Interviewer: How does a binder grip a surface that is mostly greasy, yet broken up by charges and exposed backbone? That is the problem at this site on a BrnT family toxin from Spirochaetaceae, and our binder is a nanobody.

The target sequence: MIFEWDEKKNEINKSRHHISFEDARYVFADPFAVTRVDYNEEEPRWQIMGHIGTELLVLAVYAMRNRNGEEVIRIISARKATS

The starting nanobody: QVQLVESGGGLVQAGGSLRLSCAASGRISSDDQLGWFRQAQGKEREFVATIIWGGGPTYYTNSVKGRFTISRDDATNTVYLQMNSLKPEDTAIYYCAARRGLRLRGFDDPEDIDYWGQGTQVTVSS

Predicted complex (target, then binder):
């Protein structure tokens, strides 16, 4: 599986939410992460909520792409999840 | 092609410690996940712990948190499971597992594992 993102959006996300997309992709390593469909888009988007490390709970928004027969996860945003 | 060989299992008294080793042969990339599952007699194979090869967070099933530590040695392509404060309910065959890259399906799903070791028995007596 391949990850991609817009680098300008990654810099904004680091500035605004203090999470890089490089680190946010680790939420996909959390075996206990949960996913759901995002309702408010013309193109399908998904949300994943999971941990990075012991204390950082992250909500990331992503889209799925297919490039030359390979699945690609496009990270759109990521932020700390509030309780 | 990755081959996984476990070692370090055995018989130990409750409260004891064991360290399992999993030697990986072949090419391992930084986003690959390696980890451990276990299967007690009459039960389904269950996730224990995972580590991302290139570094980053580790994850554990709740029943082993604080007692087990997963680690790796890049120089020897080896993943370790340090098991402390062992309990009889930890008795199982322990399997090394690996998969290519980070994926949407959790590492806890055995159907999404690409490579398995043959297993090593851990028996904890009371």
């Amino acid at each position: 599986m391949i990850f991609e993102w817009d680098e300008k959006k990654n810099e904004i996300n680091k500035s605004r939410h203090h999470i890089s997309f490089e680190d946010a992709r680790y939420v996909f390593a959390d075996p206990f992460a949960v996913t759901r469909v995002d309702y408010n888009e013309e193109e399908p988007r998904w949300q994943i909520m999971g941990h990075i490390g012991t204390e950082l709970l992250v909500l990331a928004v992503y889209a799925m792409r297919n490039r030359n027969g390979e699945e690609v996860i496009r990270i759109i945003s990521a932020r700390k999840a509030t309780s | 092609q990755v081959q996984l060989v476990e070692s370090g299992g055995g018989l130990v008294q409750a409260g004891g410690s064991l360290r399992l080793s999993c030697a990986a042969s072949g090419r391992i990339s930084s986003d690959d996940q390696l980890g451990w599952f276990r299967q007690a007699q009459g039960k389904e194979r269950e996730f224990v712990a995972t580590i991302i090869w290139g570094g980053g967070p580790t994850y554990y099933t709740n029943s082993v948190k604080g007692r087990f530590t997963i680690s790796r040695d890049d120089a020897t392509n080896t993943v370790y499971l340090q098991m402390n404060s062992l309990k009889p309910e930890d008795t199982a065959i322990y399997y090394c597992a690996a998969r290519r890259g980070l994926r949407l399906r959790g590492f806890d799903d055995p159907e999404d594992i690409d490579y398995w070791g043959q297993g090593t028995q851990v028996t904890v007596s009371s």

Designer: It has to cover nonpolar patches without leaving buried polar groups unpaired. All structures and binding effects here are computed estimates, still needing experimental confirmation. Numbering runs sequentially along each chain, not by an antibody scheme. Each round changes the nanobody and compares it with the incumbent, the best design so far.

Interviewer: We begin in CDR3 with Leu102 to Met and Asp108 to Asn. Leu102 lies against the toxin's Phe3, Arg25, Tyr26 and Ala29, and Asp108 against its Pro31. Is the variant predicted to bind better?

Designer: Yes, predicted better, and it becomes the incumbent. Met102 also reaches the toxin's Phe28, while Asn108 hydrogen-bonds to the Pro31 backbone. An amide can donate to a carbonyl where a carboxylate cannot, which may help, though neither substitution is isolated. Nearby, Leu104 loses the toxin's Met1.

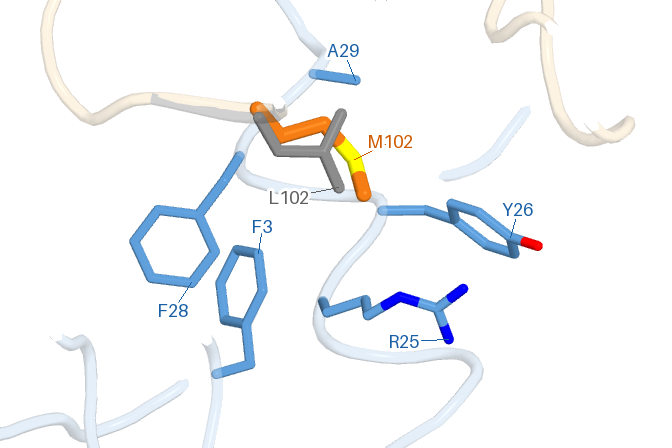
Leu102 to Met, old side chain gray and new orange, with target Phe3, Arg25, Tyr26, Phe28 and Ala29 in blue. Dashes in these pictures mark polar contacts in a single prediction; only those that persist from model to model count as bonds in the text.

Interviewer: Next, Gly55 to Ser in CDR2 and Arg103 to Gln in CDR3. Gly55 grazes the toxin's Tyr26, and Arg103 rests on its Met1. Does this reduce the predicted hold?

Designer: Yes, it is reduced, so the incumbent stays. Ser55 gains a hydrogen bond to Tyr26, but Gln103 only brushes Met1 and Phe28, and Met102 loses Phe28. The lost packing may outweigh the new bond.

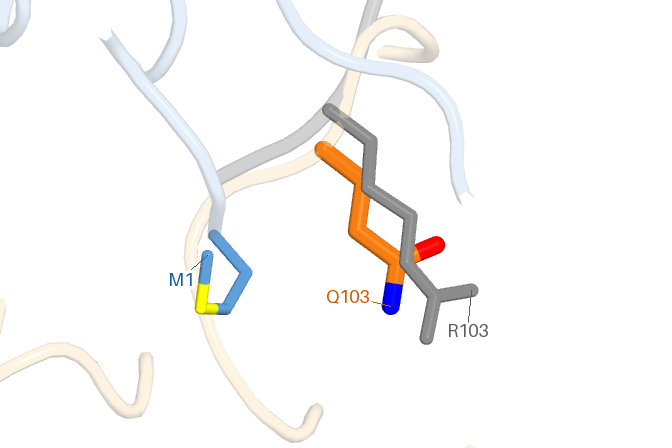
Arg103 to Gln beside target Met1.

Interviewer: Now Pro57 to Tyr in CDR2 and Leu104 to Gln in CDR3. Pro57 touches the toxin's Tyr26 and Ile52, and Leu104 its Phe28, Tyr62 and Met64. Verdict?

Designer: Predicted strongly beneficial, and both are carried forward. Tyr57 keeps the proline's partners and extends to target Gly53. Gln104 gives up Phe28 but meets Trp46 and Met64 and hydrogen-bonds to Tyr62. The binder's Thr50 also settles against target Pro31. Broader ring coverage and a paired amide could both contribute.

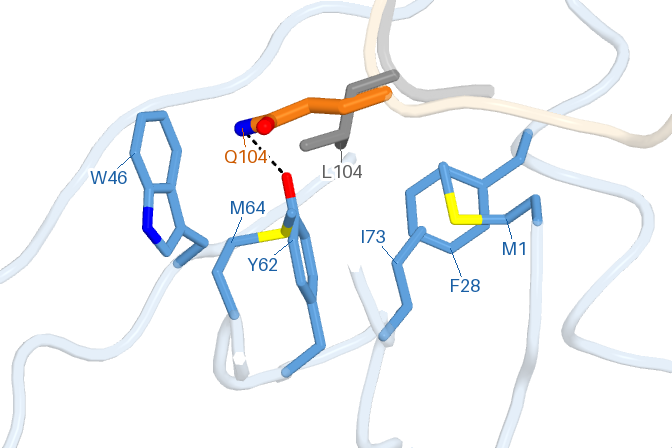
Leu104 to Gln among target Met1, Phe28, Trp46, Tyr62, Met64 and Ile73.

Interviewer: Take Gly55 to Ser with Arg103 to Lys, again at the toxin's Tyr26 and Met1 respectively. Which ranks higher, variant or incumbent?

Designer: The incumbent is predicted to bind far more strongly. Ser55 touches Tyr26 and Lys103 still reaches Met1, while Thr50 loses target Pro31. The contacts hardly explain so large a drop. Ser55 is common to both setbacks, but so is losing the arginine.

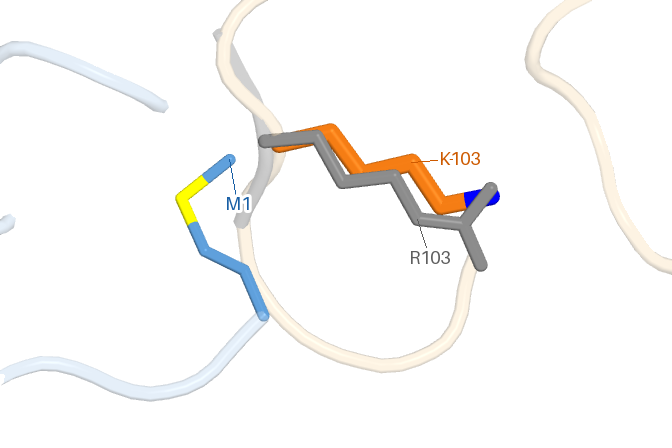
Arg103 to Lys beside target Met1.

Interviewer: Ser30 to Asp in CDR1, with Tyr57 to Asp. Ser30 skims the toxin's Arg25 and Tyr26, and Tyr57 covers its Tyr26, Ile52 and Gly53. Is binding predicted to improve?

Designer: No, predicted far worse, with no reliable binding arrangement from which to read contacts. A short carboxylate is probably a poor replacement for a ring on that largely nonpolar patch.

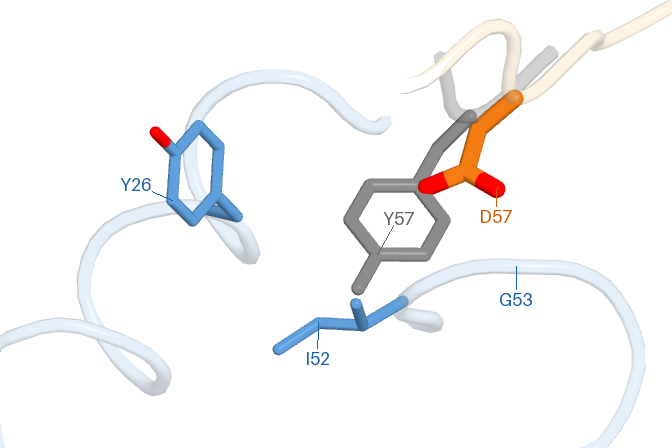
Tyr57 to Asp near target Tyr26, Ile52 and Gly53.

Interviewer: Asp31 to Arg in CDR1, and Phe107 to Trp in CDR3. Asp31 forms a salt bridge with the toxin's Arg25, and Phe107 lightly touches its Pro31. Does the modelled grip weaken?

Designer: Yes, greatly, and the nanobody's placement becomes uncertain. Arginine would face another positive charge where there was an attraction. That is a plausible cause, though the bulkier Trp107 may share it.

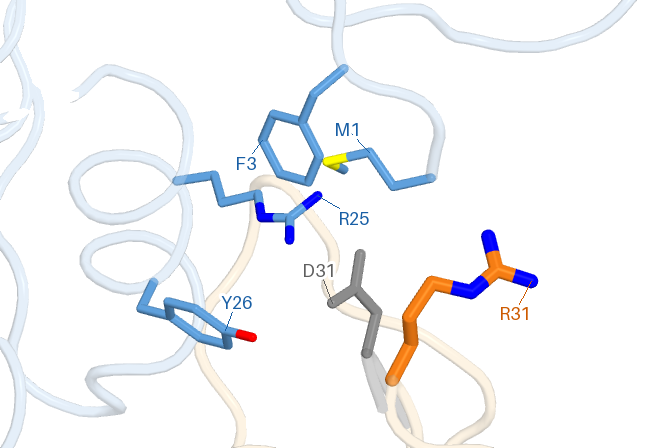
Asp31 to Arg near target Met1, Phe3, Arg25 and Tyr26.

Interviewer: Ser30 to Gly, Ile52 to Leu and Arg103 to Phe come together. Ser30 borders the toxin's Arg25 and Tyr26, the binder's Ile52 in CDR2 sits on its Tyr26 and Ala29, and Arg103 on its Met1. Your verdict?

Designer: Predicted severely detrimental, without a trustworthy complex. Glycine might loosen CDR1, or a rigid ring might fit badly where arginine could bend. I cannot divide the blame.

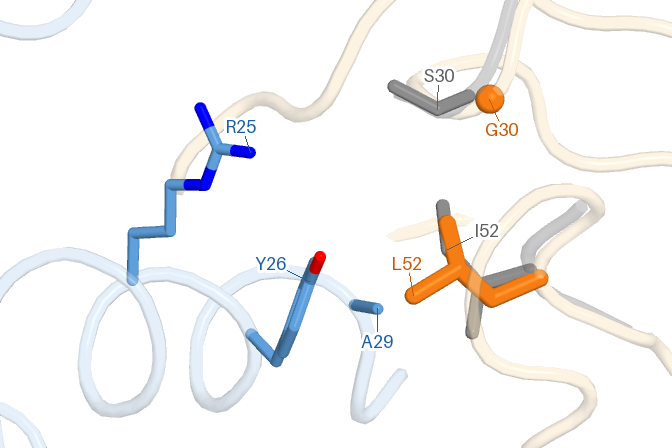
Ile52 to Leu and Ser30 to Gly near target Arg25, Tyr26 and Ala29.

Interviewer: Tyr57 to Met and Tyr59 to Asn, both in CDR2. Tyr57 covers the toxin's Tyr26, Ile52 and Gly53. Tyr59 spans its Ala29, Asp30, Pro31 and His51, hydrogen-bonding to the His51 backbone. How do they rank?

Designer: The incumbent is far stronger in the prediction, and the variant finds no convincing position. Removing both rings probably strips away much of this loop's binding surface.

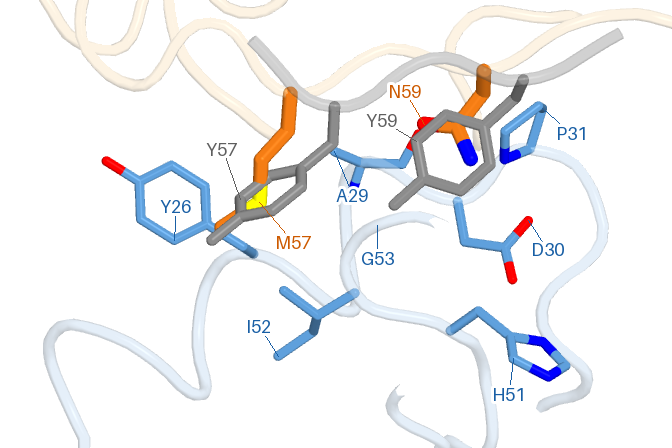
Tyr59 to Asn and Tyr57 to Met along target Tyr26, Ala29, Asp30, Pro31, His51, Ile52 and Gly53.

Interviewer: Gly54 to Tyr in CDR2, and Arg99 to Pro in CDR3. They have only glancing contact, with the toxin's Tyr26 and Phe28 respectively. Is this predicted to be the better binder?

Designer: No, predicted much worse, and its docking is unresolved. Glycine permits unusual backbone angles and proline restricts them, so either substitution could distort a loop.

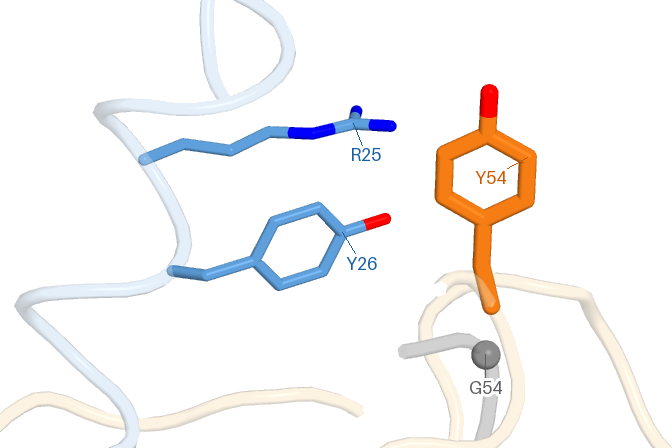
Gly54 to Tyr near target Arg25 and Tyr26.

Interviewer: Asp31 to Pro and Thr50 to Pro. Asp31 pairs with the toxin's Arg25, while Thr50, in CDR2, leans on the toxin's Pro31. Is the expected hold reduced?

Designer: Yes, sharply, and no dependable complex emerges. Proline cannot make the salt bridge, and each proline removes a backbone hydrogen-bond donor that the nanobody's fold may need.

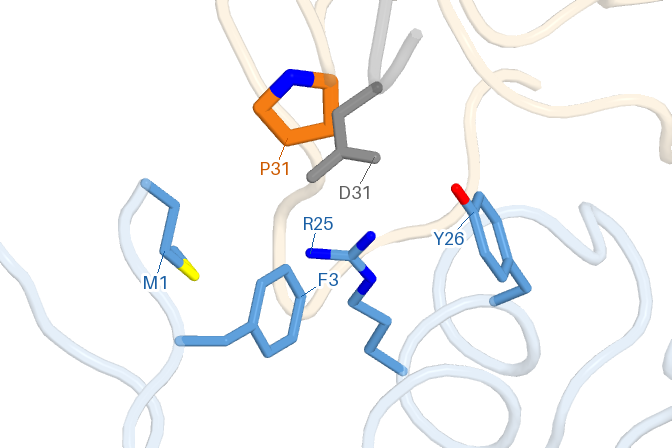
Asp31 to Pro near target Met1, Phe3, Arg25 and Tyr26.

Interviewer: What is the verdict on Gly54 to Phe with Phe107 to Val? The originals just graze the toxin's Tyr26 and Pro31 respectively.

Designer: Predicted very detrimental, with the binding geometry in doubt. Such light contacts explain little. Both rings tried at 54 accompany large losses, so space may be tight there, and Phe107 might support its own loop.

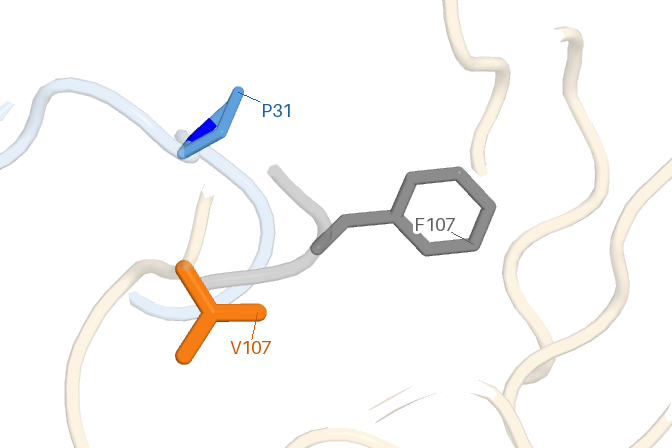
Phe107 to Val near target Pro31, with the variant laid onto the incumbent's pose.

Interviewer: Ser30 to Arg and Tyr57 to Thr. Ser30 sits at the edge of the toxin's Arg25 and Tyr26, and Tyr57 lies across its Tyr26, Ile52 and Gly53. Which design binds more strongly?

Designer: The incumbent, by a wide predicted margin. Arg30 makes no lasting contact, and Thr57 only brushes Gly53. The binder's Asp31 gains a hydrogen bond to target Tyr26, but that apparently cannot make up for the missing ring.

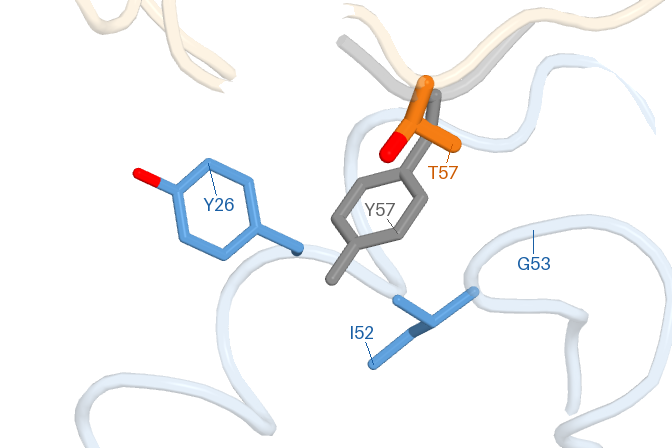
Tyr57 to Thr near target Tyr26, Ile52 and Gly53.

Interviewer: Tyr59 to Gln and Asn108 to Tyr. Tyr59 spans the toxin's Ala29 to Pro31 and bonds to its His51 backbone, while Asn108 bonds to its Pro31 backbone. Is the variant predicted better?

Designer: No, predicted far worse, with no credible placement. Glutamine lacks the ring's flat surface, and tyrosine is probably too long to reproduce the asparagine's hydrogen bond.

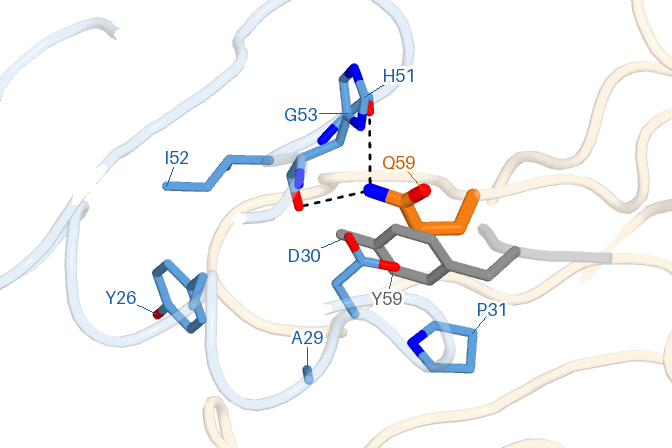
Tyr59 to Gln near target Tyr26, Ala29, Asp30, Pro31, His51, Ile52 and Gly53.

Interviewer: Ile52 to Leu, Met102 to Leu and Asp112 to Gly. The binder's Ile52 touches the toxin's Tyr26 and Ala29, and Met102 its Phe3, Arg25, Tyr26, Phe28 and Ala29. Asp112, in CDR3, has no stable contact. Does the predicted hold suffer?

Designer: No, it becomes firmer, giving a new incumbent. Both leucines keep their predecessors' partners, Gly112 stays off the target, and Tyr59 adds a hydrogen bond to the toxin's Gly53 backbone. A subtle change in fit may be responsible. Evidently Leu52 is tolerated in this company, and reaching Phe28 does not require methionine.

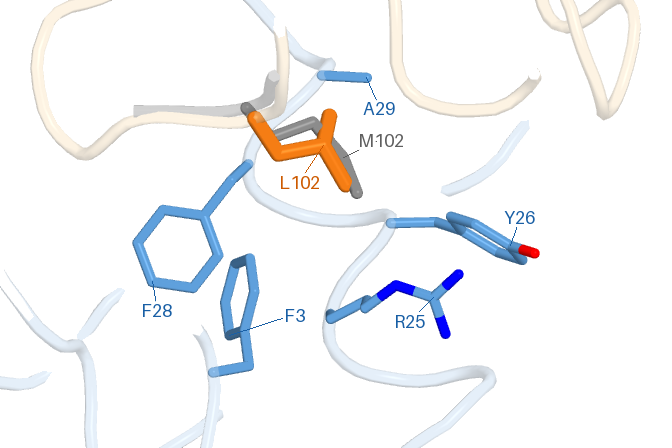
Met102 to Leu among target Phe3, Arg25, Tyr26, Phe28 and Ala29.

Interviewer: Tyr59 to Lys and Phe107 to Glu. Tyr59 now bonds to the toxin's His51 and Gly53 backbone while covering its Ala29 to Pro31, and Phe107 skims that proline. Verdict?

Designer: Predicted highly detrimental, and the complex is too uncertain to interpret. Lysine might seem suited to the toxin's Asp30, but shape and hydrogen bonding probably matter more there. Glu107 also puts a charge in place of a nonpolar ring.

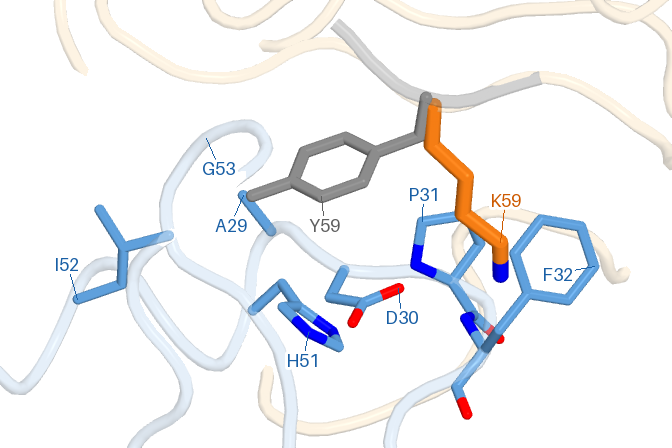
Tyr59 to Lys, laid onto the incumbent's pose, near target Ala29, Asp30, Pro31, Phe32, His51, Ile52 and Gly53.

Interviewer: Gln33 to Ala, Tyr57 to Gly and Arg103 to Asn. Gln33, in CDR1, touches the toxin's Ala29 and hydrogen-bonds to its backbone. Tyr57 covers the toxin's Tyr26, Ile52 and Gly53, and Arg103 its Met1. How does this rank?

Designer: The incumbent is predicted far stronger, and the variant has no well-defined binding mode. Every substitution shortens a contacting side chain, so support is probably lost in all the CDRs at once.

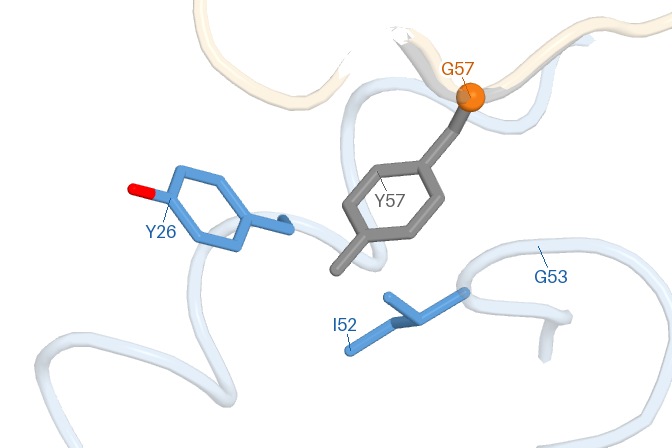
Tyr57 to Gly, laid onto the incumbent's pose, near target Tyr26, Ile52 and Gly53.

Interviewer: Which design is best overall?

Designer: The one from round fourteen, predicted to bind far better than the start, with a confidently modelled interface. It carries Ile52 to Leu, Pro57 to Tyr, Leu104 to Gln, Asp108 to Asn and Asp112 to Gly, with leucine restored at 102.

Its sequence: QVQLVESGGGLVQAGGSLRLSCAASGRISSDDQLGWFRQAQGKEREFVATILWGGGYTYYTNSVKGRFTISRDDATNTVYLQMNSLKPEDTAIYYCAARRGLRQRGFNDPEGIDYWGQGTQVTVSS

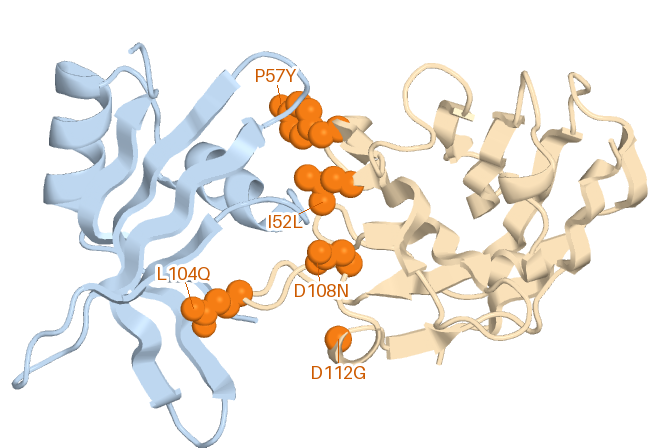
The final complex, target pale blue and binder pale orange, with side chains that differ from the start as orange spheres.

Interviewer: So what does this target want from a binder?

Designer: The predictions favor tyrosines at binder positions 57 and 59, covering the toxin from Tyr26 to Pro31 and from His51 to Gly53. They favor aliphatic side chains at 52 and 102 against its Tyr26 and Ala29, with framework Phe47 on its Pro31 and Phe32. Polar groups do well where they have partners: Asp31 with the toxin's Arg25, Gln104 with its Tyr62, and Gln33 and Asn108 with its backbone.

Since substitutions always came in groups, the cautions are inferences. The predictions favor keeping Arg103 against the toxin's Met1, and keeping Gly54, Gly55 and Phe107 despite their light contacts. They argue against new prolines at 31, 50 or 99, reversing the charge at 31, and giving up the ring at 57 or 59.